# Nanobody mutations against the ribonuclease E inhibitor RraB

The target is the ribonuclease E inhibitor RraB from Sphingomonadaceae.

Target sequence: MVGAAVIDAVADVEIRWQSHVVTLFDENAEVLRGMRDRGVDLDVERTVDFSHIFPTERDAHNFIQACSKAGFAAVKTTVADMDDFDVTVSKAMTPSCVQISETEDLLGKLASRHNGRADGWGFWSN

Starting nanobody, numbered sequentially along the chain: EVQLVESGGGVVQPGGSLRLSCVASRITISGDYMAWYRQTPGNQRDWLATIFDDGSKNYADSVKGRFTVSRDNAKNTVYLQMNSLRPEDTALYYCRDSDDDYWGQGTLVTVSS

In silico complex, binder last:
């Protein structure tokens, strides 16, 4: 099952903080290369989940509404043992580095307007 | 406050093209993005495309590759270039600012053979 390997790769990228000089594109290219090397088929459409963290429930709710108006599907997720509020935005795409990076950057900027931040991405590969 | 006026609709044959315009009033648009929607009778408004301040764009799957949203800040105008039009694109088209709950009267697009 490829889902566990994909989750591990995303988690590793999120935990390994890189300096501000490392671009989002370069980081995601490394992750996607690792997935391909492990046999994940990146040439099929997948539902990619983009995670975001907010300090208050109101901020998360406002982000969800802003996402809906901009055409993104967003849902709150339960954050166990944390005071933070998590929102997952899901988008169907062929997961290319360009598509992932552009989407991550755009949603991260929108989250920042609502006092949140991007917290990684991933997808289930059955 | 912002007033948004849609224009450019009309009657066109399948495969044709139209360019819609959304002109904001002299009051500065206060939101992070502008979006296009459309509505057919008896249905909810469907989101089509969004353009953000930095030029980033997002499209609904049904129009991706056929429609292009663009912005001319000097004219306070957002455009929707619609190519390869199909009968199912027949609808009333609206634009919307991110922070504005206002819906204008829209502009009618009719695609018929």
């Amino acid at each position: 099952m490829v889902g566990a390997a994909v989750i591990d790769a995303v988690a590793d990228v999120e935990i390994r903080w890189q300096s501000h000089v490392v671009t989002l594109f370069d980081e995601n290219a490394e992750v996607l290369r690792g997935m391909r090397d492990r046999g994940v088929d990146l040439d099929v459409e997948r539902t990619v989940d983009f995670s975001h963290i907010f300090p208050t429930e109101r901020d998360a709710h406002n982000f969800i509404q802003a996402c809906s108006k901009a055409g993104f599907a967003a849902v709150k997720t339960t954050v166990a043992d944390m005071d933070d509020f998590d929102v997952t935005v899901s988008k169907a795409m062929t997961p290319s580095c360009v598509q992932i990076s552009e989407t991550e950057d755009l949603l991260g900027k929108l989250a920042s307007r609502h006092n949140g931040r991007a917290d990684g991405w991933g997808f289930w590969s059955n | 406050e912002v007033q948004l006026v849609e224009s450019g609709g009309g009657v066109v044959q399948p495969g044709g093209s139209l360019r819609l315009s959304c002109v904001a009033s002299r009051i500065t648009i206060s939101g992070d993005y502008m979006a296009w929607y459309r509505q057919t009778p008896g249905n909810q408004r469907d989101w089509l495309a969004t353009i953000f301040d930095d030029g980033s764009k997002n499209y609904a799957d049904s129009v991706k590759g056929r429609f292009t949203v663009s912005r001319d800040n000097a004219k306070n105008t957002v455009y929707l270039q619609m190519n390869s039009l199909r009968p199912e694109d027949t609808a009333l088209y609206y634009c919307r600012d991110s922070d504005d709950d206002y819906w204008g009267q829209g502009t009618l697009v009719t695609v018929s053979s």

All structures and binding outcomes described here are computed predictions, and none has been measured experimentally.

## 1. D32->N/N58->P

The starting nanobody is the first reference. Its CDR1 residue D32 forms a salt bridge with target R113, while N58 in CDR2 touches target F72 and hydrogen-bonds to K91 and the A70 backbone. Predicted binding is reduced, and the variant has no reliable placement. Asparagine removes a charge and proline removes hydrogen-bonding groups, so either mutation could be responsible.

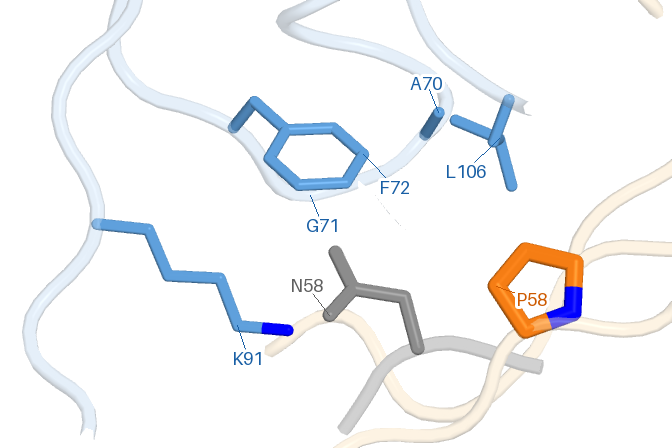
N58->P near target A70, G71, F72 and K91, with the old side chain gray, the new one orange and target residues blue. Only one of the repeated predictions is pictured each time, with dashes for its possible hydrogen bonds; the description keeps to bonds found in a majority of the models.

## 2. T50->D

T50 in the binder's CDR2 rests against target A70 and hydrogen-bonds to its backbone. The mutation is predicted to be deleterious, leaving the binding mode uncertain. A carboxylate is probably ill suited to a site beside a methyl group and backbone atoms, where it would shed water with little compensation.

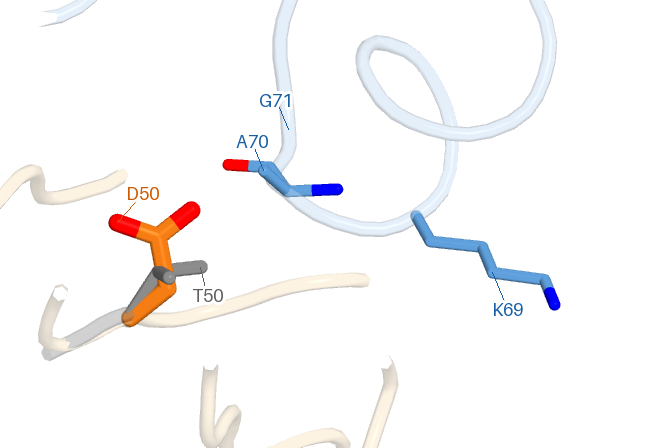
T50->D laid onto the earlier design's pose, with target K69, A70 and G71.

## 3. R96->K

In CDR3, binder R96 lies near the similarly charged target K69. The lysine variant ranks lower and yields no dependable complex. Lysine retains the positive charge, and the contacts do not explain the loss.

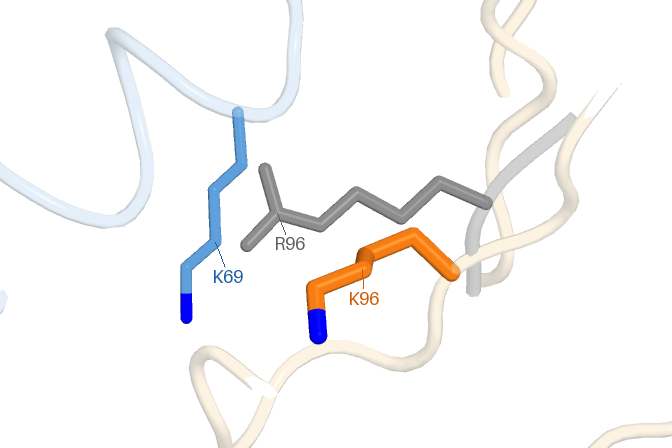
R96->K beside target K69.

## 4. D32->R/Y33->H

Both positions are in CDR1. Binder D32 pairs with target R113, and Y33 lies against target K69 and A70 while hydrogen-bonding to the A66 backbone. This variant is expected to be a weaker binder, and its orientation is unresolved. Arginine may repel R113 and histidine offers a smaller ring, but their effects cannot be separated.

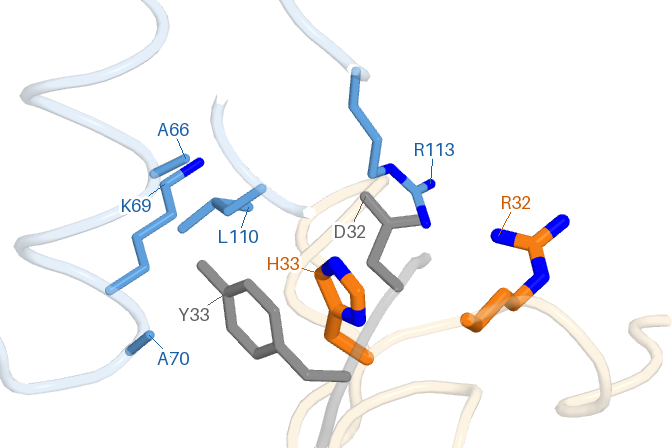
D32->R/Y33->H with target A66, K69, A70, L110 and R113.

## 5. S30->I

Binder S30, also in CDR1, makes no consistent contact with the target. Isoleucine here reduces predicted binding, and no trustworthy pose emerges. With no contact to lose, the cause is unclear.

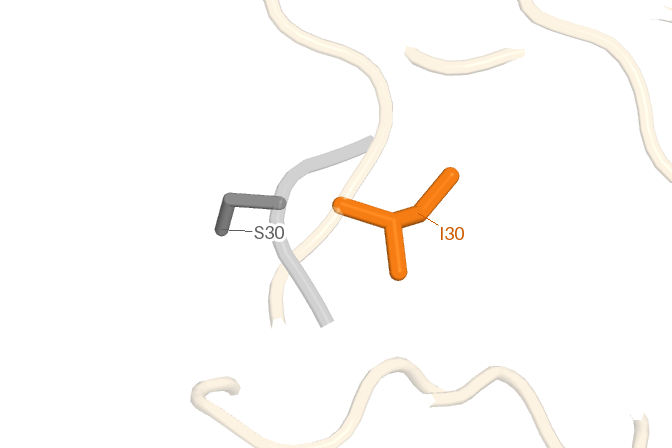
S30->I, with no target residue close enough to be drawn.

## 6. S98->L

S98 in the binder's CDR3 only grazes target K69. Predicted binding is improved, and the variant becomes the reference. Leucine settles against K69 and A70 on a target helix, plausibly covering nonpolar surface that serine is too small to reach.

Other contacts shift too. Binder R96 now touches K69, Y33 exchanges its bond to the target A66 backbone for contact with R113, and D32 loses its salt bridge to that arginine.

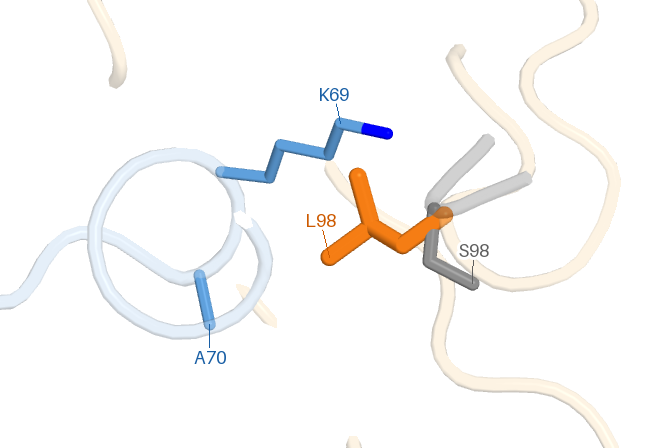
S98->L beside target K69 and A70.

## 7. Y33->E

In the new reference, binder Y33 lies against target L110 and R113 and hydrogen-bonds to the latter. The glutamate variant ranks far lower and cannot be placed reliably. Although glutamate could pair with arginine, this helical patch appears to prefer a broad ring that also covers the leucine.

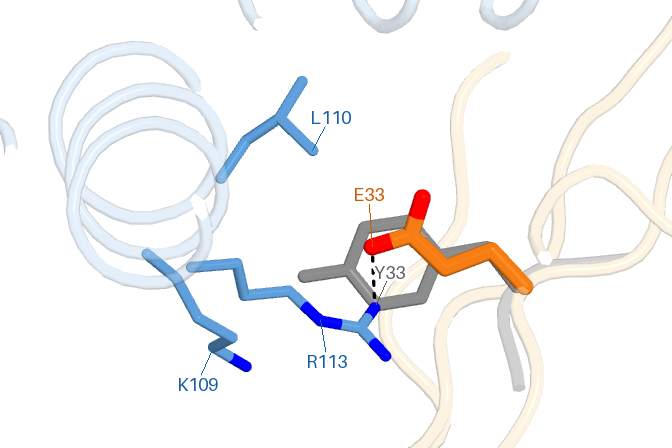
Y33->E near target K109, L110 and R113.

## 8. F52->L

F52 in the binder's CDR2 contacts target L106. The mutation is predicted to be deleterious. Leucine still reaches L106, as binder N58 now does, but T50 loses its hydrogen bond to the target A70 backbone and R96 leaves K69. The smaller side chain may let the nanobody shift on the target.

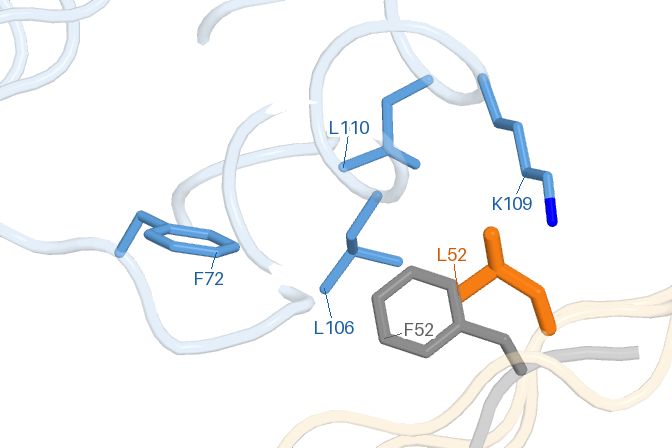
F52->L with target F72, L106, K109 and L110.

## 9. S56->Y/D99->Y

Binder S56 in CDR2 touches target L106, and D99 in CDR3 forms a salt bridge with target R113 in the current reference. The double mutant is expected to be a stronger binder, and both mutations are carried forward.

Y56 spreads across target E102, T103 and L106 and hydrogen-bonds to T103, while Y99 lies against R113 and hydrogen-bonds to it. Binder F52 also gains contact with target A70, and N58 bonds to the G71 backbone. Broader coverage of the helical surface may explain the gain, though this trial alone cannot credit either tyrosine.

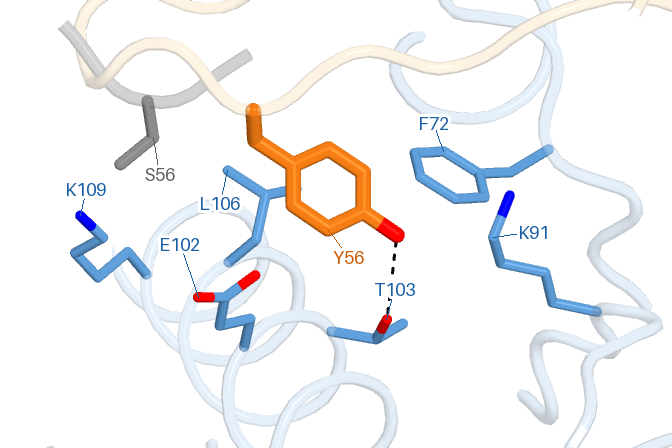
S56->Y with target F72, K91, E102, T103, L106 and K109.

## 10. T50->K/D101->E

Binder T50 hydrogen-bonds to the target A70 backbone, and D101 in CDR3 forms a salt bridge with target K69. Predicted binding is sharply reduced, with no credible arrangement of the complex. Lysine may be too long and too charged for position 50, which also tolerates aspartate poorly, but the longer acid at 101 could contribute.

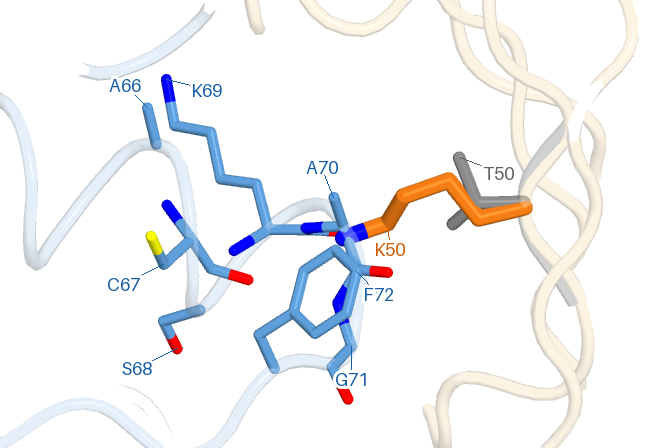
T50->K laid onto the earlier design's pose, with target A66 through F72.

## 11. Y99->L

Binder Y99 rests against target R113 and hydrogen-bonds to it. Leucine is predicted to be beneficial, and this variant becomes the reference. L99 keeps the contact without the hydrogen bond, and binder D54 loses its salt bridge with target K109. Nonpolar contact with the arginine's aliphatic stem may be sufficient here, although the contacts do not explain why leucine surpasses tyrosine.

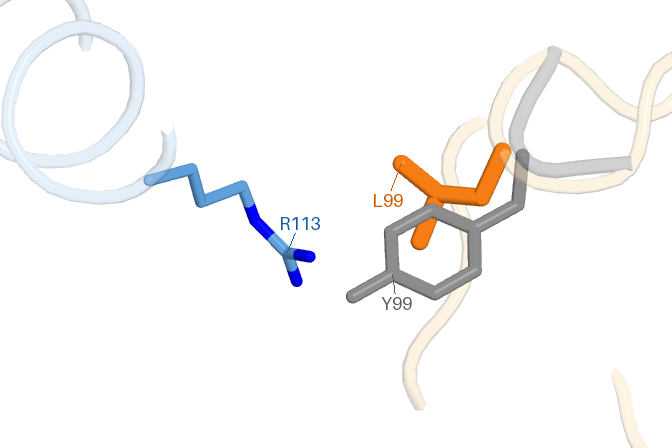
Y99->L beside target R113.

## 12. F52->L/L99->N

Binder F52 now touches target A70, F72 and L106, while L99 lies against target R113. The variant is expected to be a much weaker binder, and its pose is uncertain. Both mutations give up nonpolar surface, but since F52->L is unfavorable alone in trial 8, the share due to asparagine is unknown.

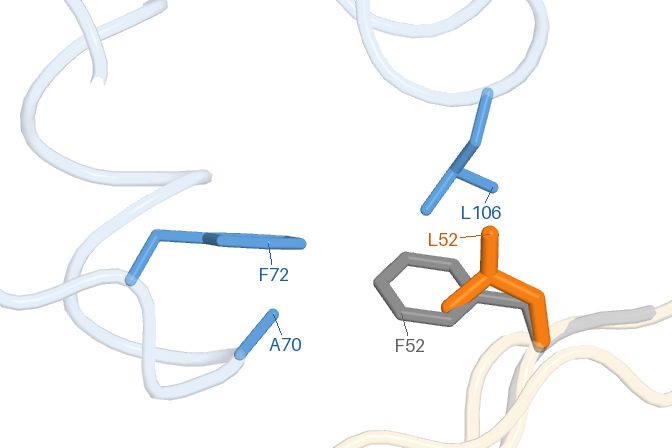
F52->L laid onto the earlier design's pose, with target A70, F72 and L106.

## 13. Y56->S

Binder Y56 covers target F72, E102, T103 and L106 and hydrogen-bonds to T103. Restoring serine greatly reduces predicted binding and leaves no well-defined complex. This isolates the tyrosine's value in the current reference: its ring probably spans the target's loop and helix in a way that serine cannot.

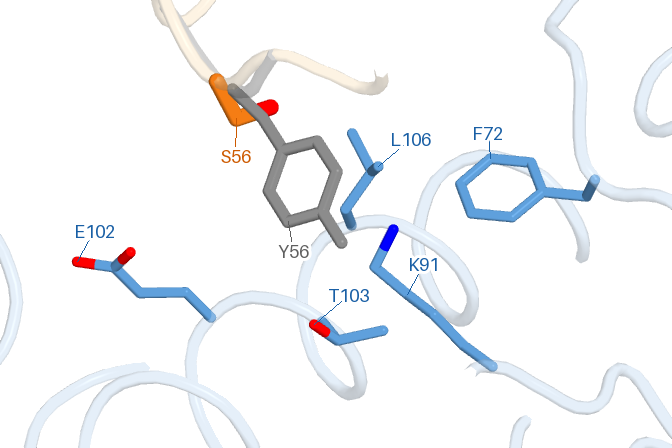
Y56->S laid onto the earlier design's pose, with target F72, K91, E102, T103 and L106.

## 14. F52->L

Here binder F52, which contacts target A70, F72 and L106, is mutated alone. The variant ranks far lower, without a reliable binding mode. The penalty exceeds that in trial 8, perhaps because the ring now fills a wider hydrophobic patch. This mutation alone could account for the outcome of trial 12.

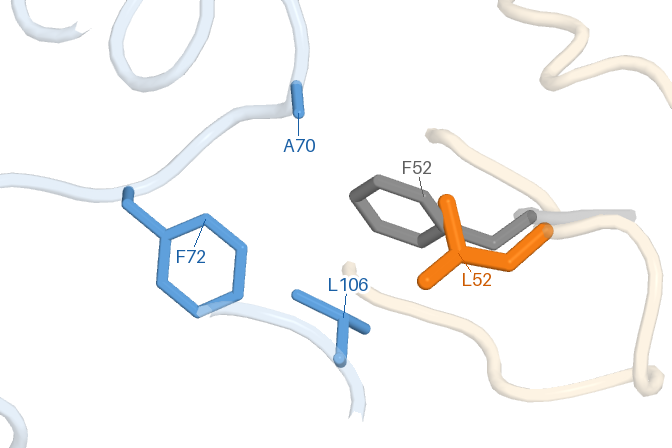
F52->L with target A70, F72 and L106.

## 15. L98->S

Binder L98 sits against target K69 and A70. The return to serine is predicted to be strongly deleterious. S98 only brushes K69, binder Y33 leaves target R113 for A70, and Y56 loses its close fit against target T103. Together with trial 6, this suggests that leucine both covers its own patch and helps direct Y33 toward R113.

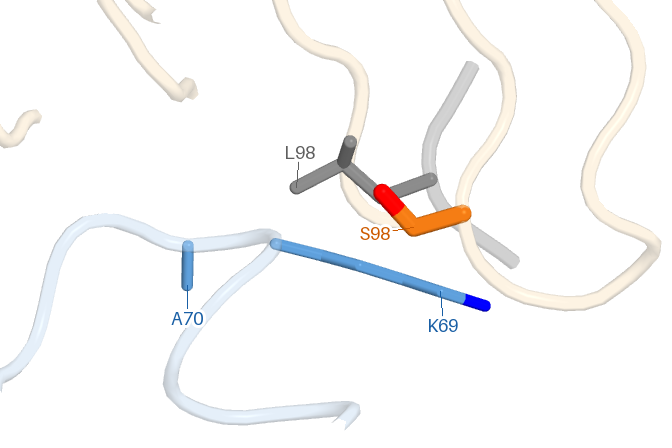
L98->S beside target K69 and A70.

## 16. Y56->S/L99->N

Binder Y56 spans target F72, E102, T103 and L106, and L99 contacts target R113. Predicted binding is markedly reduced. S56 retains only a glancing contact with L106, N99 has no persistent partner, and binder D54 moves away from the like charge of target D105. Losing the tyrosine is probably enough, given trial 13, so the cost of asparagine remains unresolved.

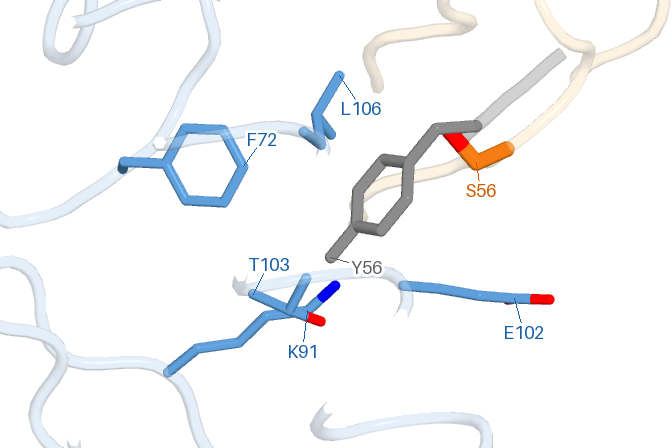
Y56->S with target F72, K91, E102, T103 and L106.

## The final design and what the target favors

The best design is the reference from trial 11, which carries S56->Y/S98->L/D99->L. It is expected to be a much stronger binder than the starting nanobody, although its modelled interface is only moderately certain.

Final sequence: EVQLVESGGGVVQPGGSLRLSCVASRITISGDYMAWYRQTPGNQRDWLATIFDDGYKNYADSVKGRFTVSRDNAKNTVYLQMNSLRPEDTALYYCRDLLDDYWGQGTLVTVSS

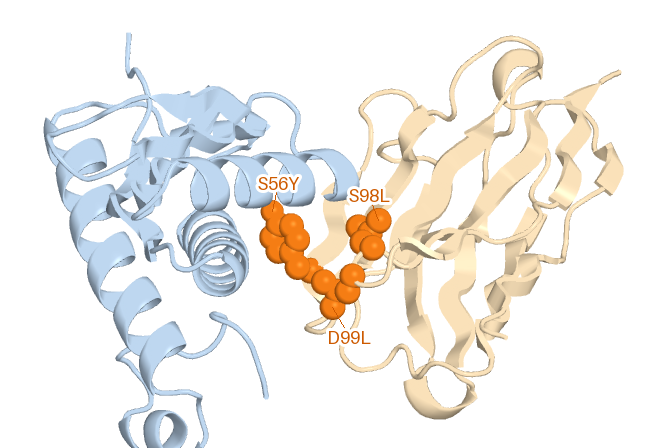
The final complex, with the target pale blue, the binder pale orange and side chains that differ from the start as orange spheres.

The predictions favor large nonpolar or aromatic side chains over the target's helices and adjoining loop. Single mutations give the clearest support for binder F52 against target A70, F72 and L106, Y56 against F72, E102, T103 and L106, L98 against K69 and A70, and Y33 against L110 and R113. At binder position 99, leucine is preferred to tyrosine beside target R113, and the original salt bridge appears dispensable.

Polar contacts surround these patches. Binder Y37, T50 and N58 hydrogen-bond to the target backbone from K69 to G71, N58 also bonds to K91, and D101 pairs with K69, while framework W47 covers A70 and G71. Of these binder residues, only T50 is tested alone, and a small, uncharged side chain seems to suit its site.

The predictions argue against shrinking binder positions 52, 56 or 98, placing an acid at 33 or 50, and introducing lysine at 96 or isoleucine at 30. Even beside the target's charged K69 and R113, they tend to favor side chains that cover the nonpolar stems of those residues.